The starting design, a 72-residue minibinder, lays its third strand along a strand of a bacterial YopX protein domain-containing protein and rests its first helix against a helix of that target.

Target: MEKIIKHSGEKFKIRHYFDADVKKSIVDPDTGEIYERRLGDIEGIEIYSSTGELLGSFDYVDFENNKLIKKVIGQIY

Starting binder: GEEEEEYTAEALKRIAIRILKLIMSSNGIEVEEDQIRVYFPGPNEVRVDVEINGERFTFDIRFPKSFIKKLR

Predicted starting complex, target first:
């Protein structure tokens, strides 16, 4: 699922992603121990420039929340 | 140099914290910076852990190398 969002006179392509049953290796910042953590289903967005360059991917950003997405774009562009 | 790499990492950390706060605030959750830990699991990746009520939530943010160069 994709859409176009304008910010500061530029067009950005937003792509929704969904990953089921995600597991990640987590490093404990205090001890350095590595353990596996089950994160469950993860969805979020990818933000692309007008030339198609990926500017970043952001877990847990709601694809339907254009106000939040524009704020995120403002942090990275 | 080594100092330039530290500056770039600090800039990425600040951006990641601001983005996390925006995401959490959109869900009605206000977090303090002492609840947030930022890691760099790869050269393009920023991992953010936040602790809320004893639970950890992990966010990954991936930036292209071209964006990282812009921070210099």
């Amino acid at each position: 699922m994709e859409k176009i969002i304008k910010h500061s006179g530029e067009k950005f392509k937003i792509r929704h992603y969904f990953d089921a049953d995600v597991k990640k290796s987590i490093v404990d910042p205090d001890t350095g121990e590595i353990y596996e953590r089950r994160l469950g289903d993860i969805e979020g967005i990818e933000i692309y420039s007008s030339t198609g360059e990926l500017l970043g991917s952001f877990d847990y950003v709601d694809f339907e929340n254009n106000k939040l997405i524009k704020k995120v774009i403002g942090q990275i562009y | 140099g080594e100092e330039e790499e530290e500056y770039t990492a600090e800039a990425l950390k600040r951006i990641a914290i601001r983005i996390l706060k925006l995401i959490m605030s959109s869900n009605g959750i206000e977090v303090e910076e002492d609840q947030i830990r930022v890691y760099f699991p790869g050269p393009n990746e920023v991992r953010v852990d936040v602790e809320i009520n004893g639970e950890r939530f992990t966010f990954d943010i991936r930036f292209p190398k071209s964006f990282i160069k812009k921070l210099r």

Every structure and outcome here reflects a computed view of the interface, with nothing measured in a laboratory. Residues belong to the binder unless marked as the target's. Each trial modifies the reference, the best design so far.

What follows from serine in place of Phe59 and glutamate in place of Asp60? The pair is predicted to be advantageous and enters the reference. The binder shifts: position 59 trades target Tyr60 for target Phe58, while position 60 loses its salt bridge to target Lys24 and pairs backbones with target Ser57. Escaping the like charge of target Asp59 may help.

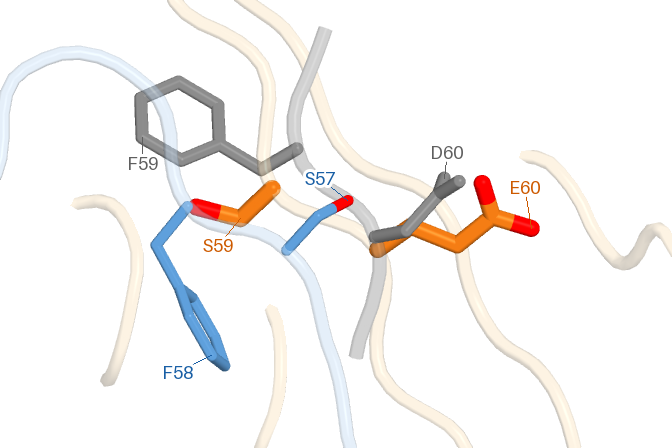
Ser59 and Glu60 (orange) appear with target Ser57 and Phe58 (blue), the old side chains (gray) overlaid on the new pose. Here and below, any dashes link polar atoms that lie close in one sampled model; only those that persist from model to model count as bonds in the text.

How do leucine in place of Ile23 and methionine in place of Arg62 fare? This is a poorer predicted binder, so the reference stands. Leu23 adds contacts with target Leu68 and Val72, but Ile15, Arg18 and Leu22 stop packing against target Gln75, which may outweigh the gain.

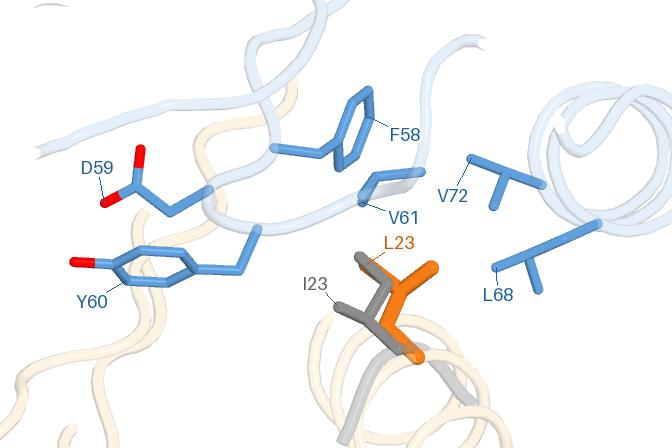
Leucine replaces Ile23 near target Phe58, Val61, Leu68 and Val72.

What about glutamine in place of Arg18, arginine in place of Glu51 and leucine in place of Phe63? The set is predicted to be damaging and is dropped. The pose moves, and a hydrogen bond to target Gln75, a salt bridge to target Arg37 and position 63's packing against target Ile76 disappear. Any of these could matter.

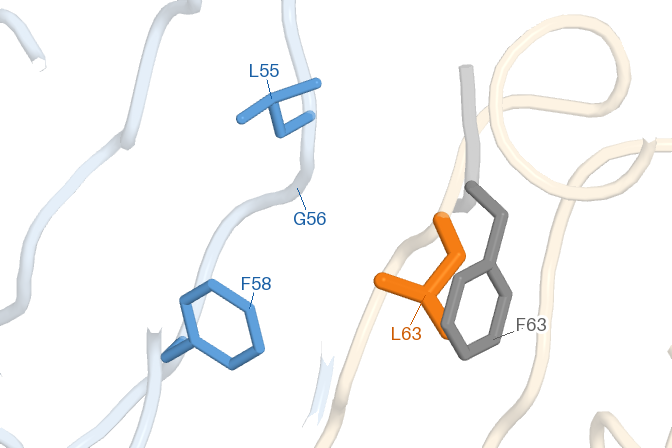
Leu63 and the overlaid Phe63 appear with target Leu55, Gly56 and Phe58.

What comes of leucine in place of Arg56 and valine in place of Thr58? The result is expected to be a stronger binder and becomes the reference. Arg56 sits near the similarly charged target Arg37, whereas Leu56 meets target Ile26 and Leu39, plausibly exchanging repulsion for hydrophobic contact. Val58 keeps the backbone pairing with target Asp59 and touches target Lys24.

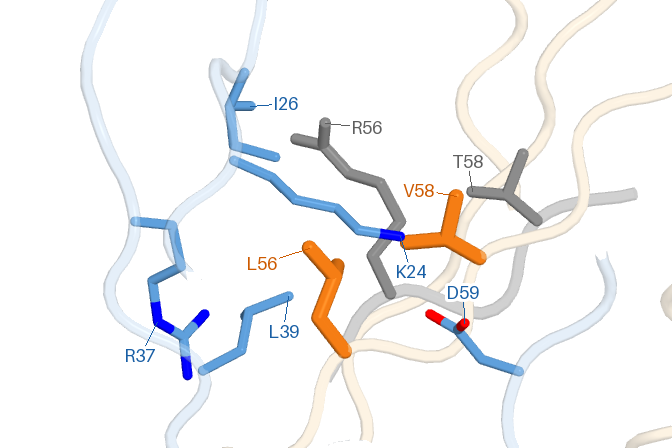
The new Leu56 and Val58 appear with target Lys24, Ile26, Arg37, Leu39 and Asp59.

How do glutamine in place of Arg37 and asparagine in place of Arg62 compare? They are predicted to be tolerated, leaving the reference unchanged. They add hydrogen bonds to the backbone of target Val27 and Leu54, respectively, but Val58 leaves target Lys24.

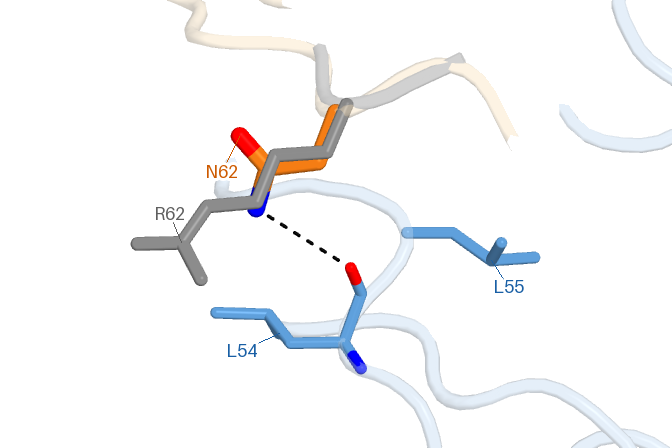
Asparagine replaces Arg62 beside target Leu54 and Leu55.

What happens with leucine in place of Glu51, methionine in place of Glu60 and valine in place of Phe67? This variant is expected to be a weaker binder and is set aside. Met60 preserves the backbone pairing and Val67 still meets target Ile76, but Leu51 cannot form the salt bridge to target Arg37, a possible cause.

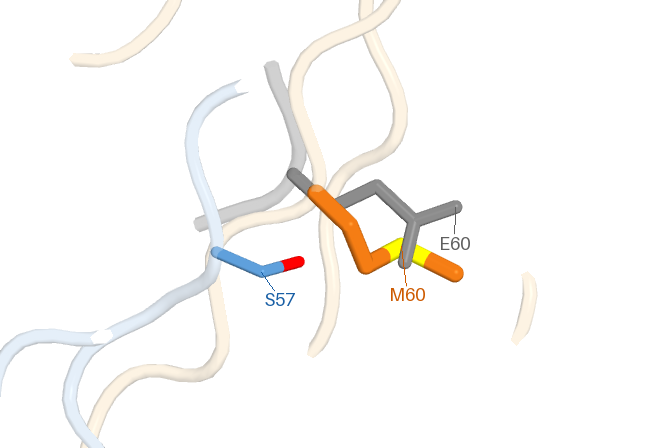
Methionine replaces Glu60 beside target Ser57.

What about glutamate in place of Phe57 and tyrosine in place of Ile61? This is a comparable predicted binder, and the reference stays. Position 57 loses target Tyr60 and position 61 loses target Ile76. New contacts in the shifted pose, including Ile23 with target Leu68, may compensate.

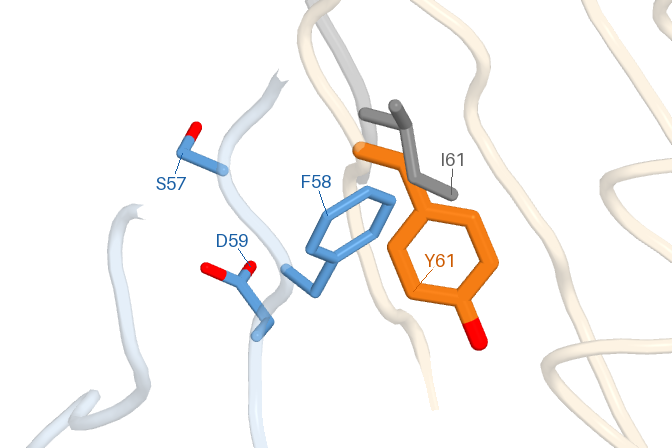
Tyr61 and the overlaid Ile61 appear with target Ser57, Phe58 and Asp59.

What follows from leucine in place of Ile19, valine in place of Ser26 and phenylalanine in place of Leu56? This is a much poorer predicted binder and is discarded. Val26 and Phe56 retain their predecessors' partners, but Leu19 loses target Phe58 and Ile76. Isoleucine's branching may suit that hydrophobic patch, though the mutation is not tested alone.

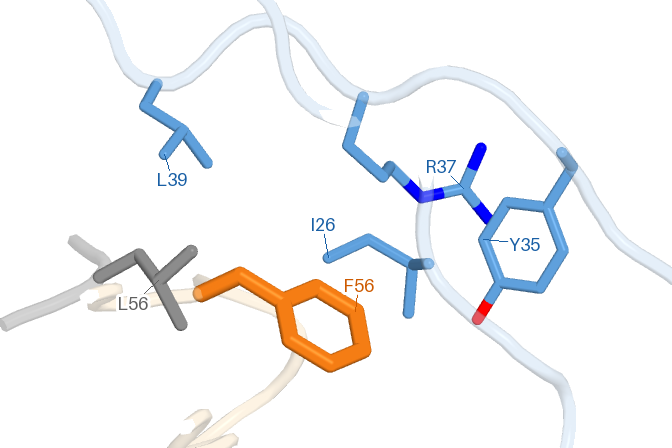
Phenylalanine replaces Leu56 near target Ile26, Tyr35, Arg37 and Leu39.

How do methionine in place of Arg47, aspartate in place of Glu51 and glutamine in place of Leu56 fare? Together they are predicted to be damaging, and none is kept. Asp51 preserves the salt bridge, so the likelier costs are position 47's lost hydrogen bond to the backbone of target Ser25 and the polar Gln56's departure from target Ile26.

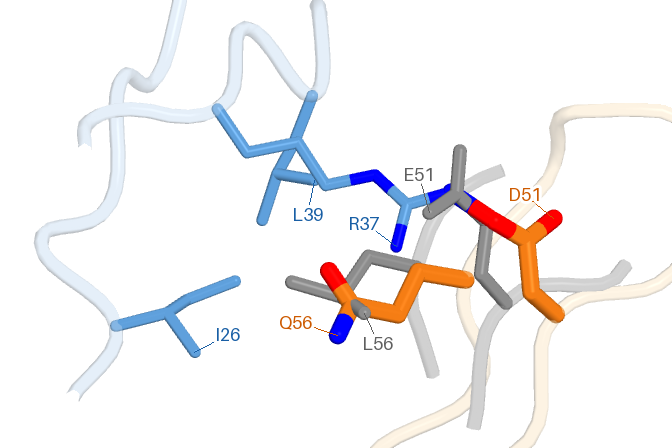
The new Gln56 and Asp51 appear with target Ile26, Arg37 and Leu39.

What comes of tyrosine in place of Asp49, asparagine in place of Arg62 and arginine in place of Lys70? This is a better predicted binder and becomes the reference. Where Asp49 only grazes target Ile26, Tyr49 lies against it and hydrogen bonds to the backbone of target Val27. Asn62 again bonds to target Leu54, and Arg70 makes only faint contact. Since Asn62 brings no gain alongside Gln37, the tyrosine is a plausible but unproven contributor.

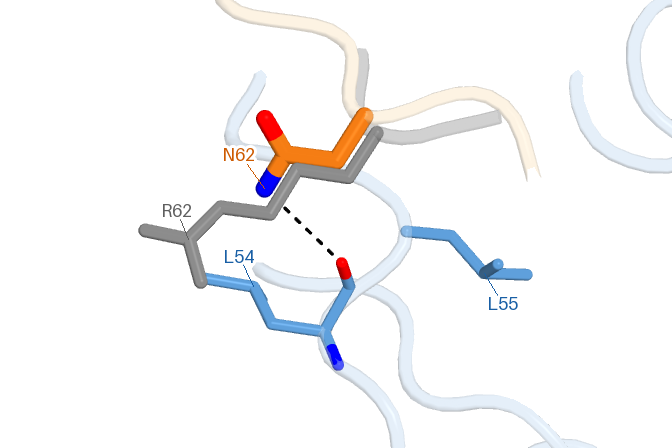
Asparagine stands in for Arg62 next to target Leu54 and Leu55.

What does phenylalanine in place of both Leu22 and Asn62 do? The pair is predicted to be tolerated but is not adopted. The rings add packing against target Gln75 and Gly56, respectively, perhaps offset by losing asparagine's hydrogen bond to target Leu54.

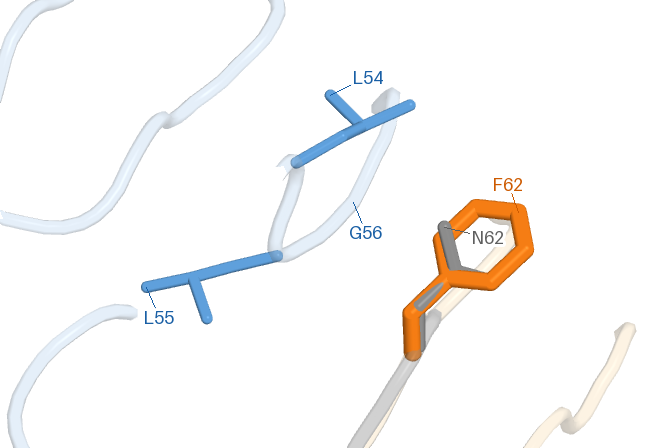
Phenylalanine replaces Asn62 beside target Leu54, Leu55 and Gly56.

What about arginine in place of Glu10 and lysine in place of Phe67? The design is expected to be a stronger binder, and both mutations join the reference. Lys67 keeps contact with target Ile76 and hydrogen bonds to the backbone of target Gln75, while Arg70 bonds to that of target Tyr77. Positive charge may suit this end of the target chain. Position 10 has no lasting contact either way, though an indirect effect remains possible.

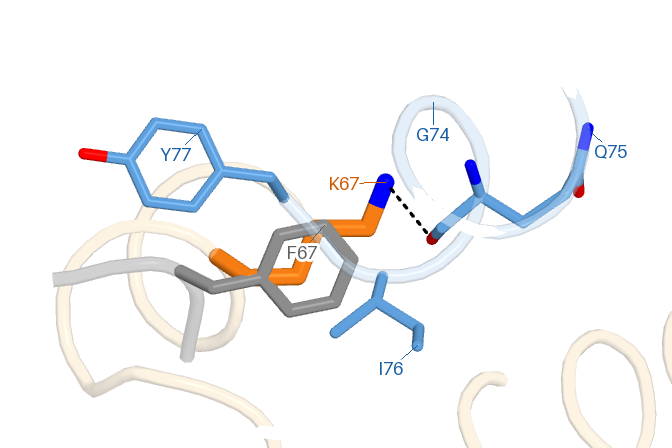
Lysine replaces Phe67 near target Gln75, Ile76 and Tyr77.

What happens with valine in place of Ile15 and proline in place of Glu51? The pair is predicted to be severely damaging and is dropped. Val15 still touches target Gln75, but Pro51 forfeits the salt bridge to target Arg37. Lacking a backbone amide hydrogen, proline may also disturb the binder's second strand.

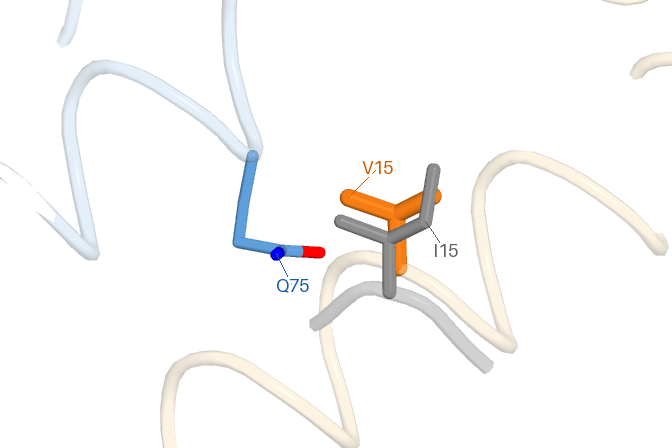
Valine replaces Ile15 beside target Gln75.

How do lysine in place of Glu55 and glutamate in place of Ser59 compare? Predicted binding is about the same, so the reference holds. Lys55 still touches target Tyr60 without the hydrogen bond. Glu59 bonds to the backbone of target Asp59 as Val58 loses its bond there, possibly an even trade.

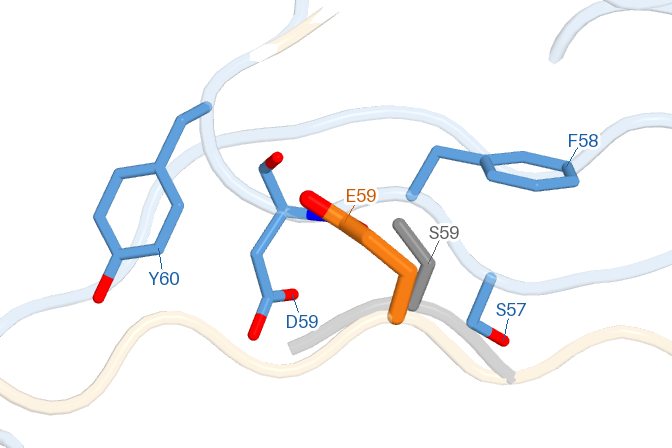
Glutamate replaces Ser59 near target Phe58, Asp59 and Tyr60.

What follows from tyrosine in place of Phe57 and leucine in place of Phe63? This is a poorer predicted binder and is not kept. Both positions retain their partners, so their own contacts do not explain the result. Elsewhere, Glu55 loses packing against target Tyr60, and Ile61 against target Ile76.

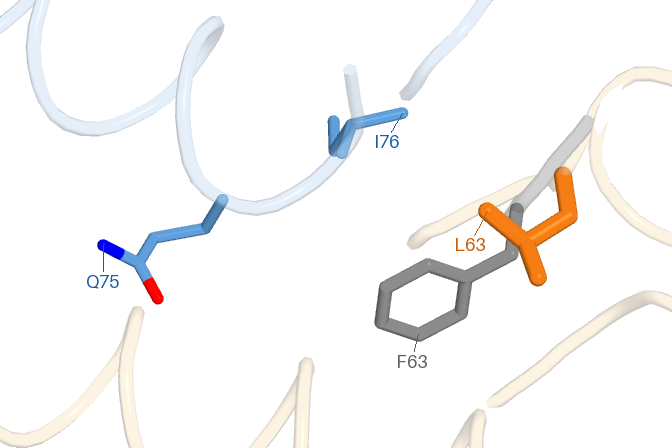
Leucine replaces Phe63 near target Gln75 and Ile76.

What does tryptophan in place of both Glu60 and Ile61 do? The variant is expected to be a far weaker binder and is discarded. Trp61 keeps target Phe58 but loses target Ile76. Trp60 still pairs with target Ser57, yet Val58's backbone bond and Glu55's hold on target Tyr60 vanish, suggesting that the bulky rings unseat part of the strand.

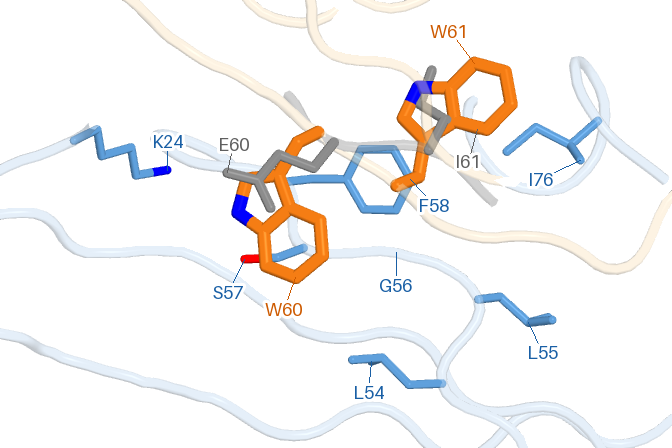
Tryptophans replace Glu60 and Ile61 near target Lys24, Ser57, Phe58 and Ile76.

The best design overall, a far better predicted binder than the start, carries Arg10, Tyr49, Leu56, Val58, Ser59, Glu60, Asn62, Lys67 and Arg70.

Final binder: GEEEEEYTARALKRIAIRILKLIMSSNGIEVEEDQIRVYFPGPNEVRVYVEINGELFVSEINFPKSKIKRLR

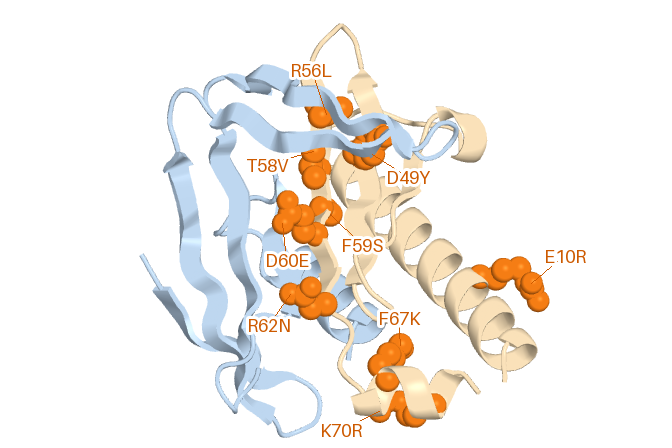
The final complex shows the target in pale blue and the binder in pale orange, with mutated side chains as orange spheres.

The predictions favor a binder whose positions 58, 60 and 62 pair backbones with target Asp59, Ser57 and Leu55, while Ile19, Ile23, Ile61 and Phe63 cover the hydrophobic surface around target Phe58 and Ile76. They also favor tyrosine at 49 and leucine at 56 against target Ile26, an acid at 51 facing target Arg37, and basic hydrogen bond donors at 18, 67 and 70 near the end of the target chain. Because the mutations come in groups, these preferences are inferences. On the same footing, the predictions argue against removing the acid at 51, especially for proline, against leucine at 19, 23 or 63, and against paired tryptophans at 60 and 61.